Designing a minibinder against Lentzea phosphoglycerate mutase

The target is a phosphoglycerate mutase from Lentzea, or possibly one domain of it. Its site comprises a helical face, a second helical segment, and neighboring strands and loops.

Target sequence: MDVILVRHGHDVRCSPLRPLSATGSMQARAAALWLAEQEPTELWSGTLARAAGTAAVISQVAGLPVRGDARLNEIVNDAAAVLPPPRERAVWQFAEGAEDWSSFCVRVAAFLGDLCAGAEGARRVVVVTHSGVFDAVHEVLCGSSGRVEMDVAHTGVTWWRYRPGSPAGTWLLRVHNSTAHLAGAAG

Starting binder, 68 residues: SSITTEEGLELLEKHLRRARAAMENSPGDTEKVSGALMAVPLMFRAVSKLIPYKRAEAARRSGLSRRR

A model of the two together, with the target as the first chain:
């Protein structure tokens, strides 16, 4: 099973809904053309406008329906918010009443767990999401304990592959933060 | 908002039941069984972070642990 994480395209941060910018739409189209060539079998997205908008572009090019899932949303939906360094996240107070880092990791793990438990046949799953989710995925898969940060560009692609095995399978990180599709878009 | 410890444990239990069902109902489907079994340690790792040492967590949120 392949799990292909894609960060949403550039967004209009000053807009209340934070939709894709013109640059973000161009990035999303470049990513969509490249992803379609990888023969994906499923397309999932966070439900926030910037992720859903990126996924809609991919859906149109690849011919796959978008499966929205709020568990893929960013931990903080505040344009002024910046994720703290990984080692500080466990005790970080994002905002009063806001989701903490541990709860965020649990919902990301629940999403991945549902994918792993529901695996039938050859699957190449594209997941359009946010930078915080890239870090949470690494923490869940590898037990990074706040020691790793997964730096990723807008529409950057991080490709995980689950290889079944005994007593358990292994996760292959094929590539992190590929932006090769953006070089072609510059033309 | 934050997931409670009980909600996290319920999620872990769900994945344990799925793994058992996969082993019982699809024993020859290596990919399905391996996927279902892999989901369990993922959930365990995440849910374990919800099981707080309540006193230490409260101290960190109040800033008392920052003195160390």

All structures and binding effects here are computed, not measured, and may be mistaken. Each variant changes the incumbent, the best design so far. Residues numbered up to 68 below are the binder's, and higher numbers are the target's.

Variant 1. Arg45 sits in the second helix of the starting binder, which has no reliable modelled placement. Claim: the p.Arg45His variant and the incumbent bind about equally. True or false? Result: False; the variant is predicted to bind better and becomes the incumbent. His45 hydrogen-bonds to the target's Glu139 backbone, which may help settle the binder in this sequence context.

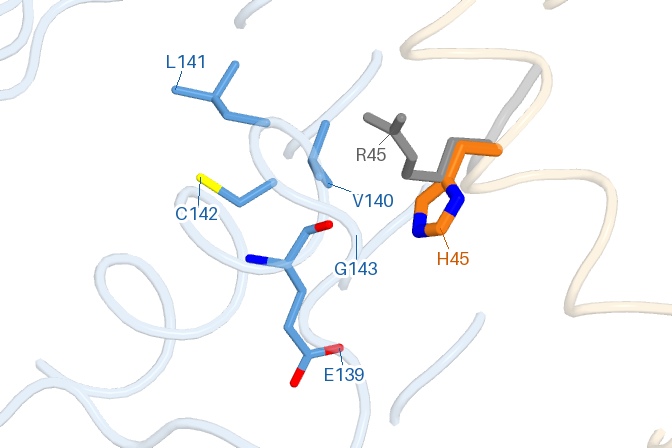
The change p.Arg45His beside target residues Glu139 to Gly143, with the old side chain gray, the new one orange and the target blue. Each close-up shows one of several predicted models, with close polar atoms joined by dashes; the discussion ignores those that don't recur across predictions.

Variant 2. His15, in the first helix, rests against the target's Gly113 and Asp114. Indicate whether p.His15Phe raises, lowers or preserves binding. Result: It raises predicted binding and is kept. Phe15 also reaches Ala110, and its larger, nonpolar ring probably covers this flat alanine-glycine patch better. Elsewhere, Lys49 gains a hydrogen bond to Ser145, while Val47 leaves Val106.

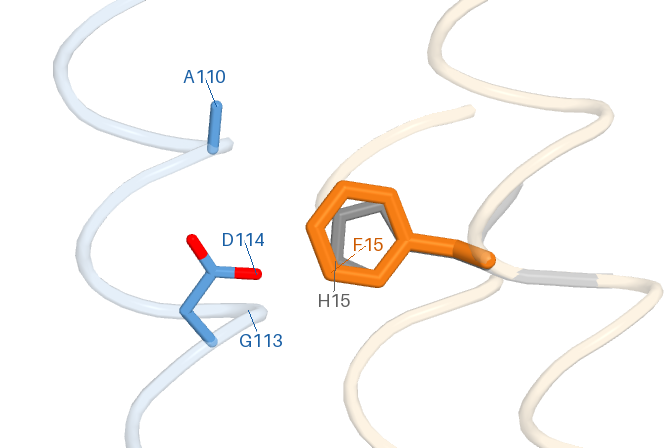
The change p.His15Phe with target Ala110, Gly113 and Asp114.

Variant 3. Tyr53, in the second helix, lies against the target's Val91, and Arg68, in the tail, grazes Glu88 and Val91. What do p.Tyr53Met and p.Arg68Asn do to affinity? Result: Nothing meaningful; predicted affinity holds steady, and the incumbent stays. Met53 only brushes Asp100, and Asn68 finds no lasting partner, suggesting that the old contacts contribute little at this stage.

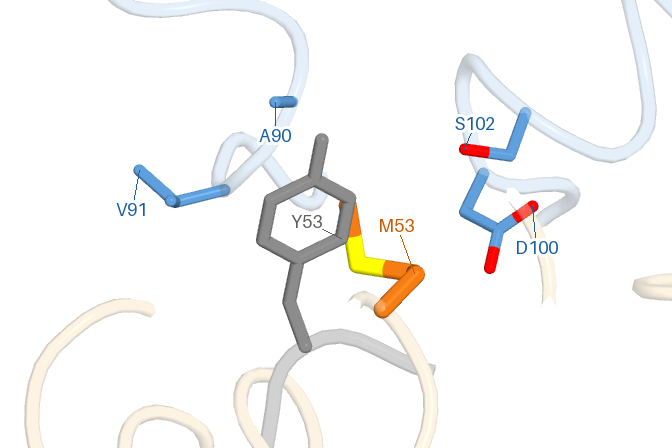
The change p.Tyr53Met near target Ala90, Val91, Asp100 and Ser102, with the old binder superimposed on the new pose.

Variant 4. Leu50, in the second helix, packs against the target's Ser102 and Val106. If p.Leu50Ser were made, would binding suffer? Result: Yes, predicted binding suffers, and the change is dropped. Ser50 hardly reaches either partner, so a small polar side chain probably leaves Val106 poorly covered. A new Lys49 salt bridge to Glu139 does not compensate, and Ser2 loses its hydrogen bonds to the target backbone.

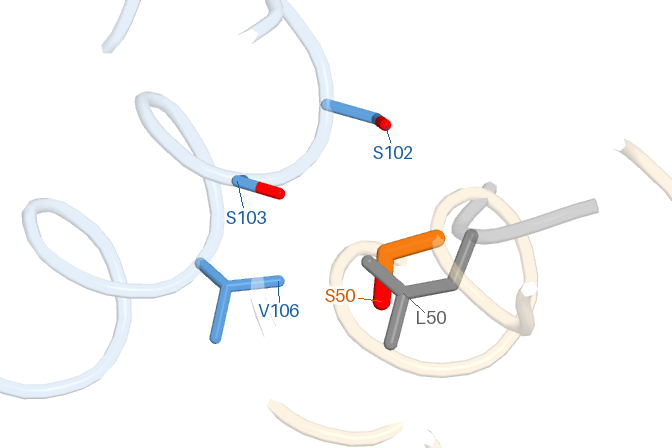
The change p.Leu50Ser with target Ser102, Ser103 and Val106.

Variant 5. Ala39, in the second helix, sits against the target's Gly113, while Arg68 skims Glu88 and Val91. Tell me if p.Ala39Asn with p.Arg68Pro compromises binding. Result: Yes, predicted binding is severely compromised, and both are discarded. The binder can no longer be placed reliably. Asparagine may crowd the close approach to Gly113, although the proline's effect cannot be separated out.

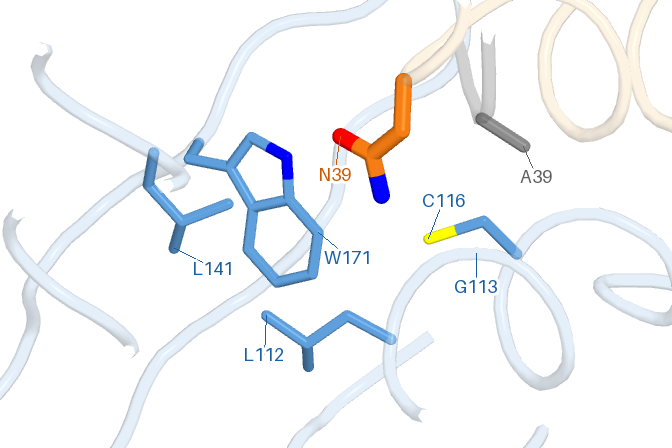
The change p.Ala39Asn among target Leu112, Gly113, Cys116, Leu141 and Trp171.

Variant 6. In the first helix, Phe15 covers the target's Ala110, Gly113 and Asp114, and Arg18 forms a salt bridge with Asp114. Is binding gained or reduced with p.Phe15Ala and p.Arg18Leu? Result: Greatly reduced in the prediction; neither is kept. Ala15 loses steady contact, and Leu18 rests on Ala117 but cannot pair with a charge. Losing both the ring and the salt bridge probably loosens this helix.

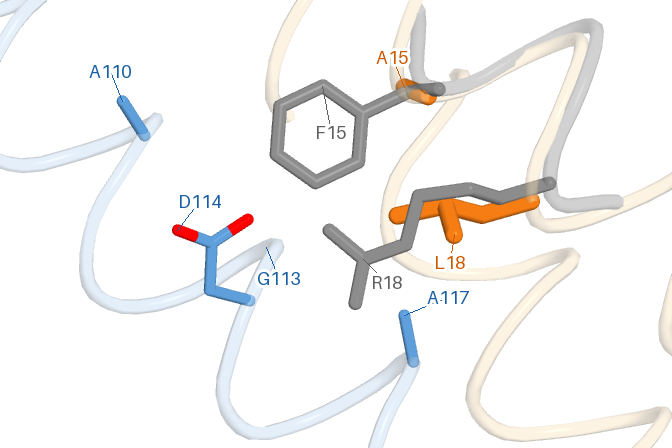
The changes p.Phe15Ala and p.Arg18Leu with target Ala110, Gly113, Asp114 and Ala117.

Variant 7. In the second helix, Lys32 lightly touches the target's Ala117 and Ala119, and Ala56 has no regular partner. Claim: the variant with p.Lys32Met and p.Ala56Val binds about as well as the incumbent. True or false? Result: False; it is predicted to bind worse and is set aside. Met32 makes the same faint contacts and Val56 gains none, so the contacts do not explain the decline.

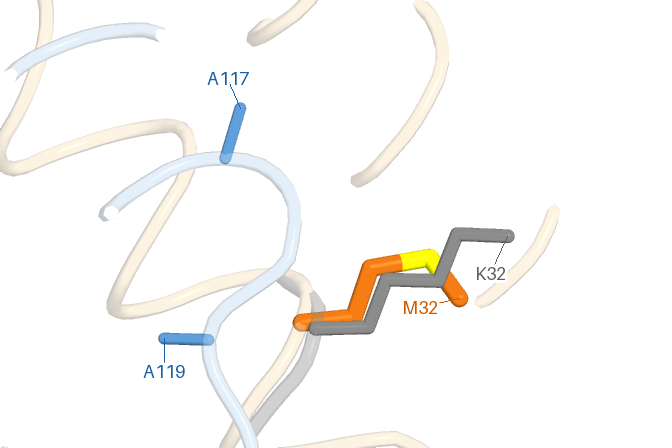
The change p.Lys32Met with target Ala117 and Ala119.

Variant 8. In the second helix, Glu31 hydrogen-bonds to the target's Gly121 backbone and leans on Pro164, while Ala46 packs against Val106. Indicate whether p.Glu31Leu with p.Ala46Ile raises, lowers or preserves binding. Result: The pair sharply lowers predicted binding and is rejected. No dependable pose emerges. Branched isoleucine may be too bulky against Val106, but either change could be responsible.

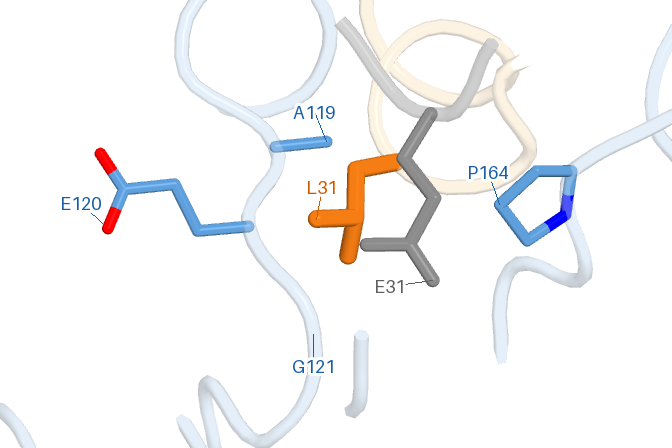
The change p.Glu31Leu near target Ala119, Glu120, Gly121 and Pro164, with the variant superimposed on the earlier design's pose.

Variant 9. Ser1, at the binder's tip, brushes the target's Gly97 and Glu99. What does p.Ser1Pro do to affinity? Result: Predicted affinity holds steady, and the incumbent stays. Pro1 makes the same glancing contacts, as might be expected at a loose chain end.

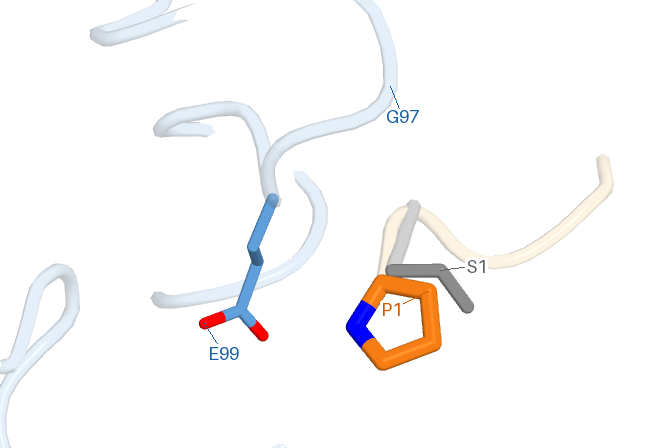
The change p.Ser1Pro with target Gly97 and Glu99.

Variant 10. Ala21, in the first helix, has no lasting target contact. His45 hydrogen-bonds to the target's Glu139 backbone and rests on Val140 and Gly143. If p.Ala21Ser and p.His45Arg were made, would binding suffer? Result: No, predicted binding improves, and both are carried forward. Ser21 gains no partner. Arg45 keeps the packing and hydrogen-bonds to the backbone of Val140 and Leu141, while Lys49 trades Ser145 for a salt bridge with Glu139. Arginine may suit the carbonyls at this helix end, but histidine wins in variant 1, so any advantage probably depends on the other changes, such as Phe15 or Ser21.

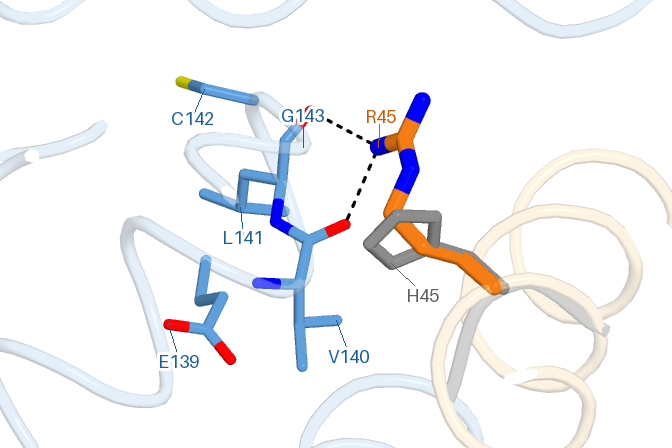
The change p.His45Arg beside target residues Glu139 to Gly143.

Variant 11. Arg45 bonds to the target's Val140 and Leu141 backbone, and Leu50 covers Ser102 and Val106. Tell me if p.Arg45Ala with p.Leu50Met compromises binding. Result: Yes, predicted binding weakens, and neither is kept. Ala45 has no side-chain hydrogen-bond donor and only grazes Val140, while Met50 retains just Val106. Either loss could matter, and a new Lys54 salt bridge to Asp100 does not make up the difference.

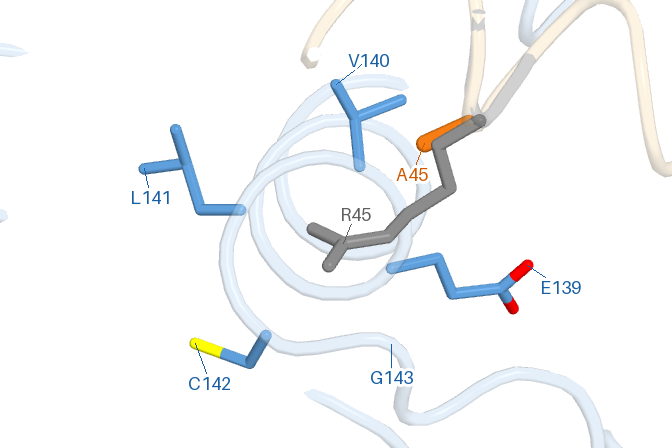
The change p.Arg45Ala beside target residues Glu139 to Gly143.

Variant 12. In the second helix, Gly35 lightly contacts the target's Cys116, Ala117 and Tyr162, and Glu57 has no steady partner. Is binding gained or reduced with p.Gly35Ser and p.Glu57Arg? Result: Predicted binding is much reduced, and both are dropped. Ser35 adds a faint contact with Ala119, Arg57 finds no partner, and Arg45 loses its bond to Leu141. Even a small side chain at position 35 may displace the helix, though this pair cannot establish that.

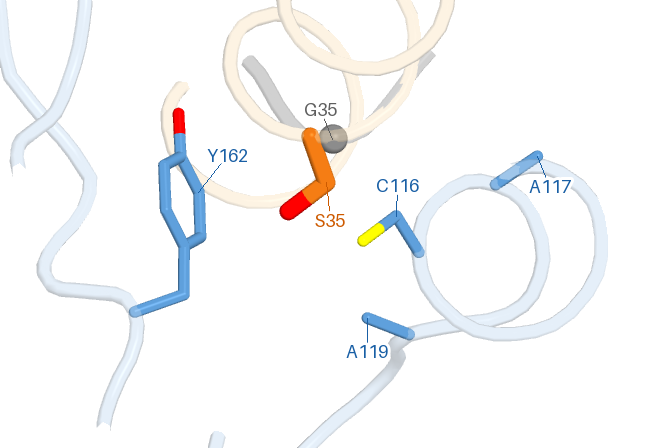
The change p.Gly35Ser with target Cys116, Ala117, Ala119 and Tyr162.

Variant 13. In the second helix, Glu31 now simply leans on the target's Pro164, and Pro41 makes no consistent contact. Claim: the variant with p.Glu31Ala and p.Pro41Arg binds about as well as the incumbent. True or false? Result: False; it is predicted to bind better and takes over. Ala31 keeps the Pro164 contact, and Arg41 skims Pro167 to Gly169. Nearby, Ser34 meets Ala168, the Gly35 backbone hydrogen-bonds to Tyr162, and Met38 exchanges Gly169 for Cys116. Removing a helix-kinking proline, trimming the glutamate, or both may seat the helix better.

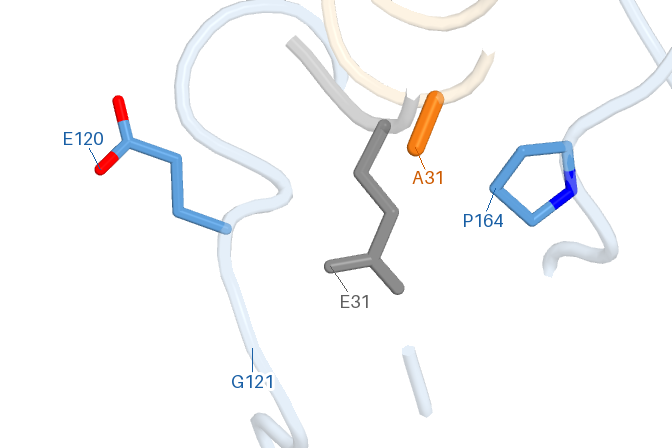
The change p.Glu31Ala with target Glu120, Gly121 and Pro164.

Variant 14. Ser1 still grazes the target's Gly97 and Glu99. Indicate whether p.Ser1Leu raises, lowers or preserves binding. Result: It preserves predicted binding and is not adopted. Leu1 brushes only Glu99. Arg55 loses its salt bridge to Asp100, and Ala58 and Arg61 leave Val91, suggesting that these peripheral contacts count for little.

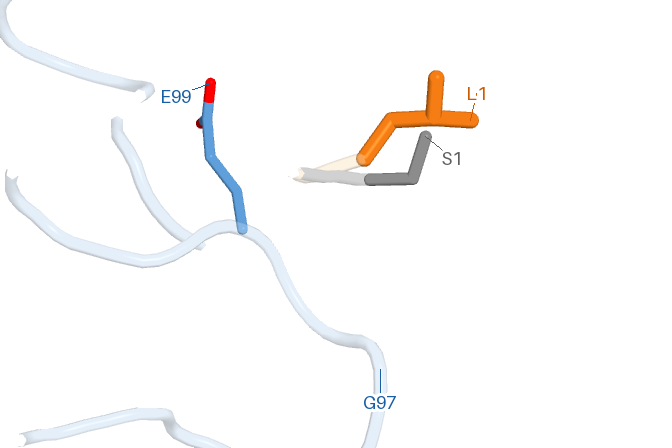
The change p.Ser1Leu with target Gly97 and Glu99.

Variant 15. Asp29, in the loop between the helices, has no stable partner, and Leu37, in the second helix, just reaches the target's Pro167 and Ala168. What do p.Asp29Asn and p.Leu37Ser do to affinity? Result: They raise predicted affinity, and both are kept. Asn29 hydrogen-bonds to Glu120, and Ser37 settles against Ala168. Farther away, Tyr53 bonds to the Trp92 backbone and Lys49 to Ser145, while Ser2 loses its bonds. Removing a negative charge near Glu120 may help, as may the smaller serine.

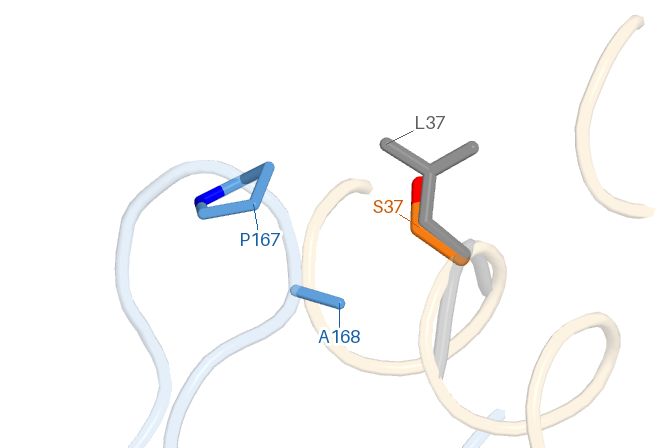
The change p.Leu37Ser with target Pro167 and Ala168.

Variant 16. In the second helix, Ala36 lightly touches the target's Cys116 and Ala117, and Leu50 packs against Ser102 and Val106. If p.Ala36Glu and p.Leu50Asn were made, would binding suffer? Result: Yes, predicted binding suffers badly, and the incumbent stays. The model finds no convincing placement. Polar asparagine probably covers Val106 poorly, echoing variant 4, and glutamate may add crowding and charge near Asp114.

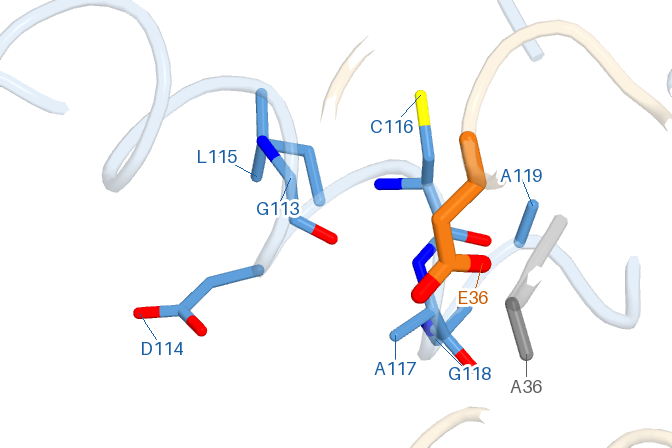
The change p.Ala36Glu beside target residues Gly113 to Ala119, with the variant superimposed on the earlier design's pose.

The best design overall is variant 15, which has a confidently modelled interface and is predicted to bind far better than the start. It carries p.His15Phe, p.Ala21Ser, p.Asp29Asn, p.Glu31Ala, p.Leu37Ser and p.Pro41Arg, with position 45 back to arginine.

Final sequence: SSITTEEGLELLEKFLRRARSAMENSPGNTAKVSGASMAVRLMFRAVSKLIPYKRAEAARRSGLSRRR

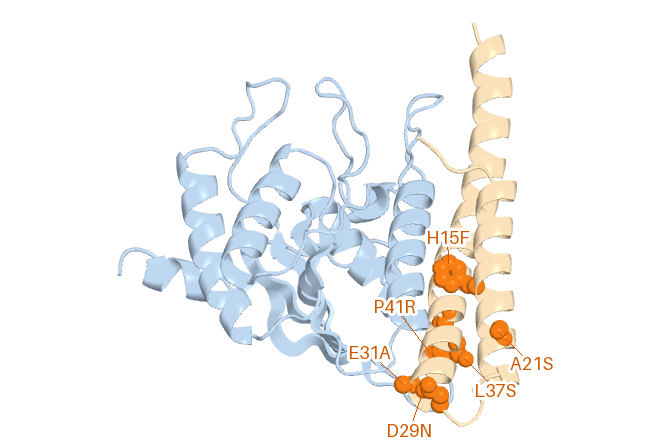
The final complex, with the target pale blue, the binder pale orange and side chains that differ from the start as orange spheres.

The predictions favor nonpolar cover on the target's helical face, with the clearest evidence for Phe15 over Ala110 and Gly113 and for Leu50 over Val106. In the final model, Met38 also packs among Cys116, Tyr162 and Trp171, and Leu42 against Val140 and Leu141. Polar partners surround this core: Lys14 and Arg18 pair with Asp114, Asn29 with Glu120, Ser34 with Tyr162, and Arg45 with the backbone of Val140 and Leu141. Position 1 tolerates both replacements tried.

On the less certain evidence of paired changes, the predictions favor small residues at binder positions 31, 35, 36, 37, 39 and 46, a hydrogen-bond donor at 45, and an uninterrupted helix through 41. They argue against added bulk where the helices meet closely, negative charge beside the target's Glu120, losing the ring at 15 together with the charge at 18, and a small polar residue at 50.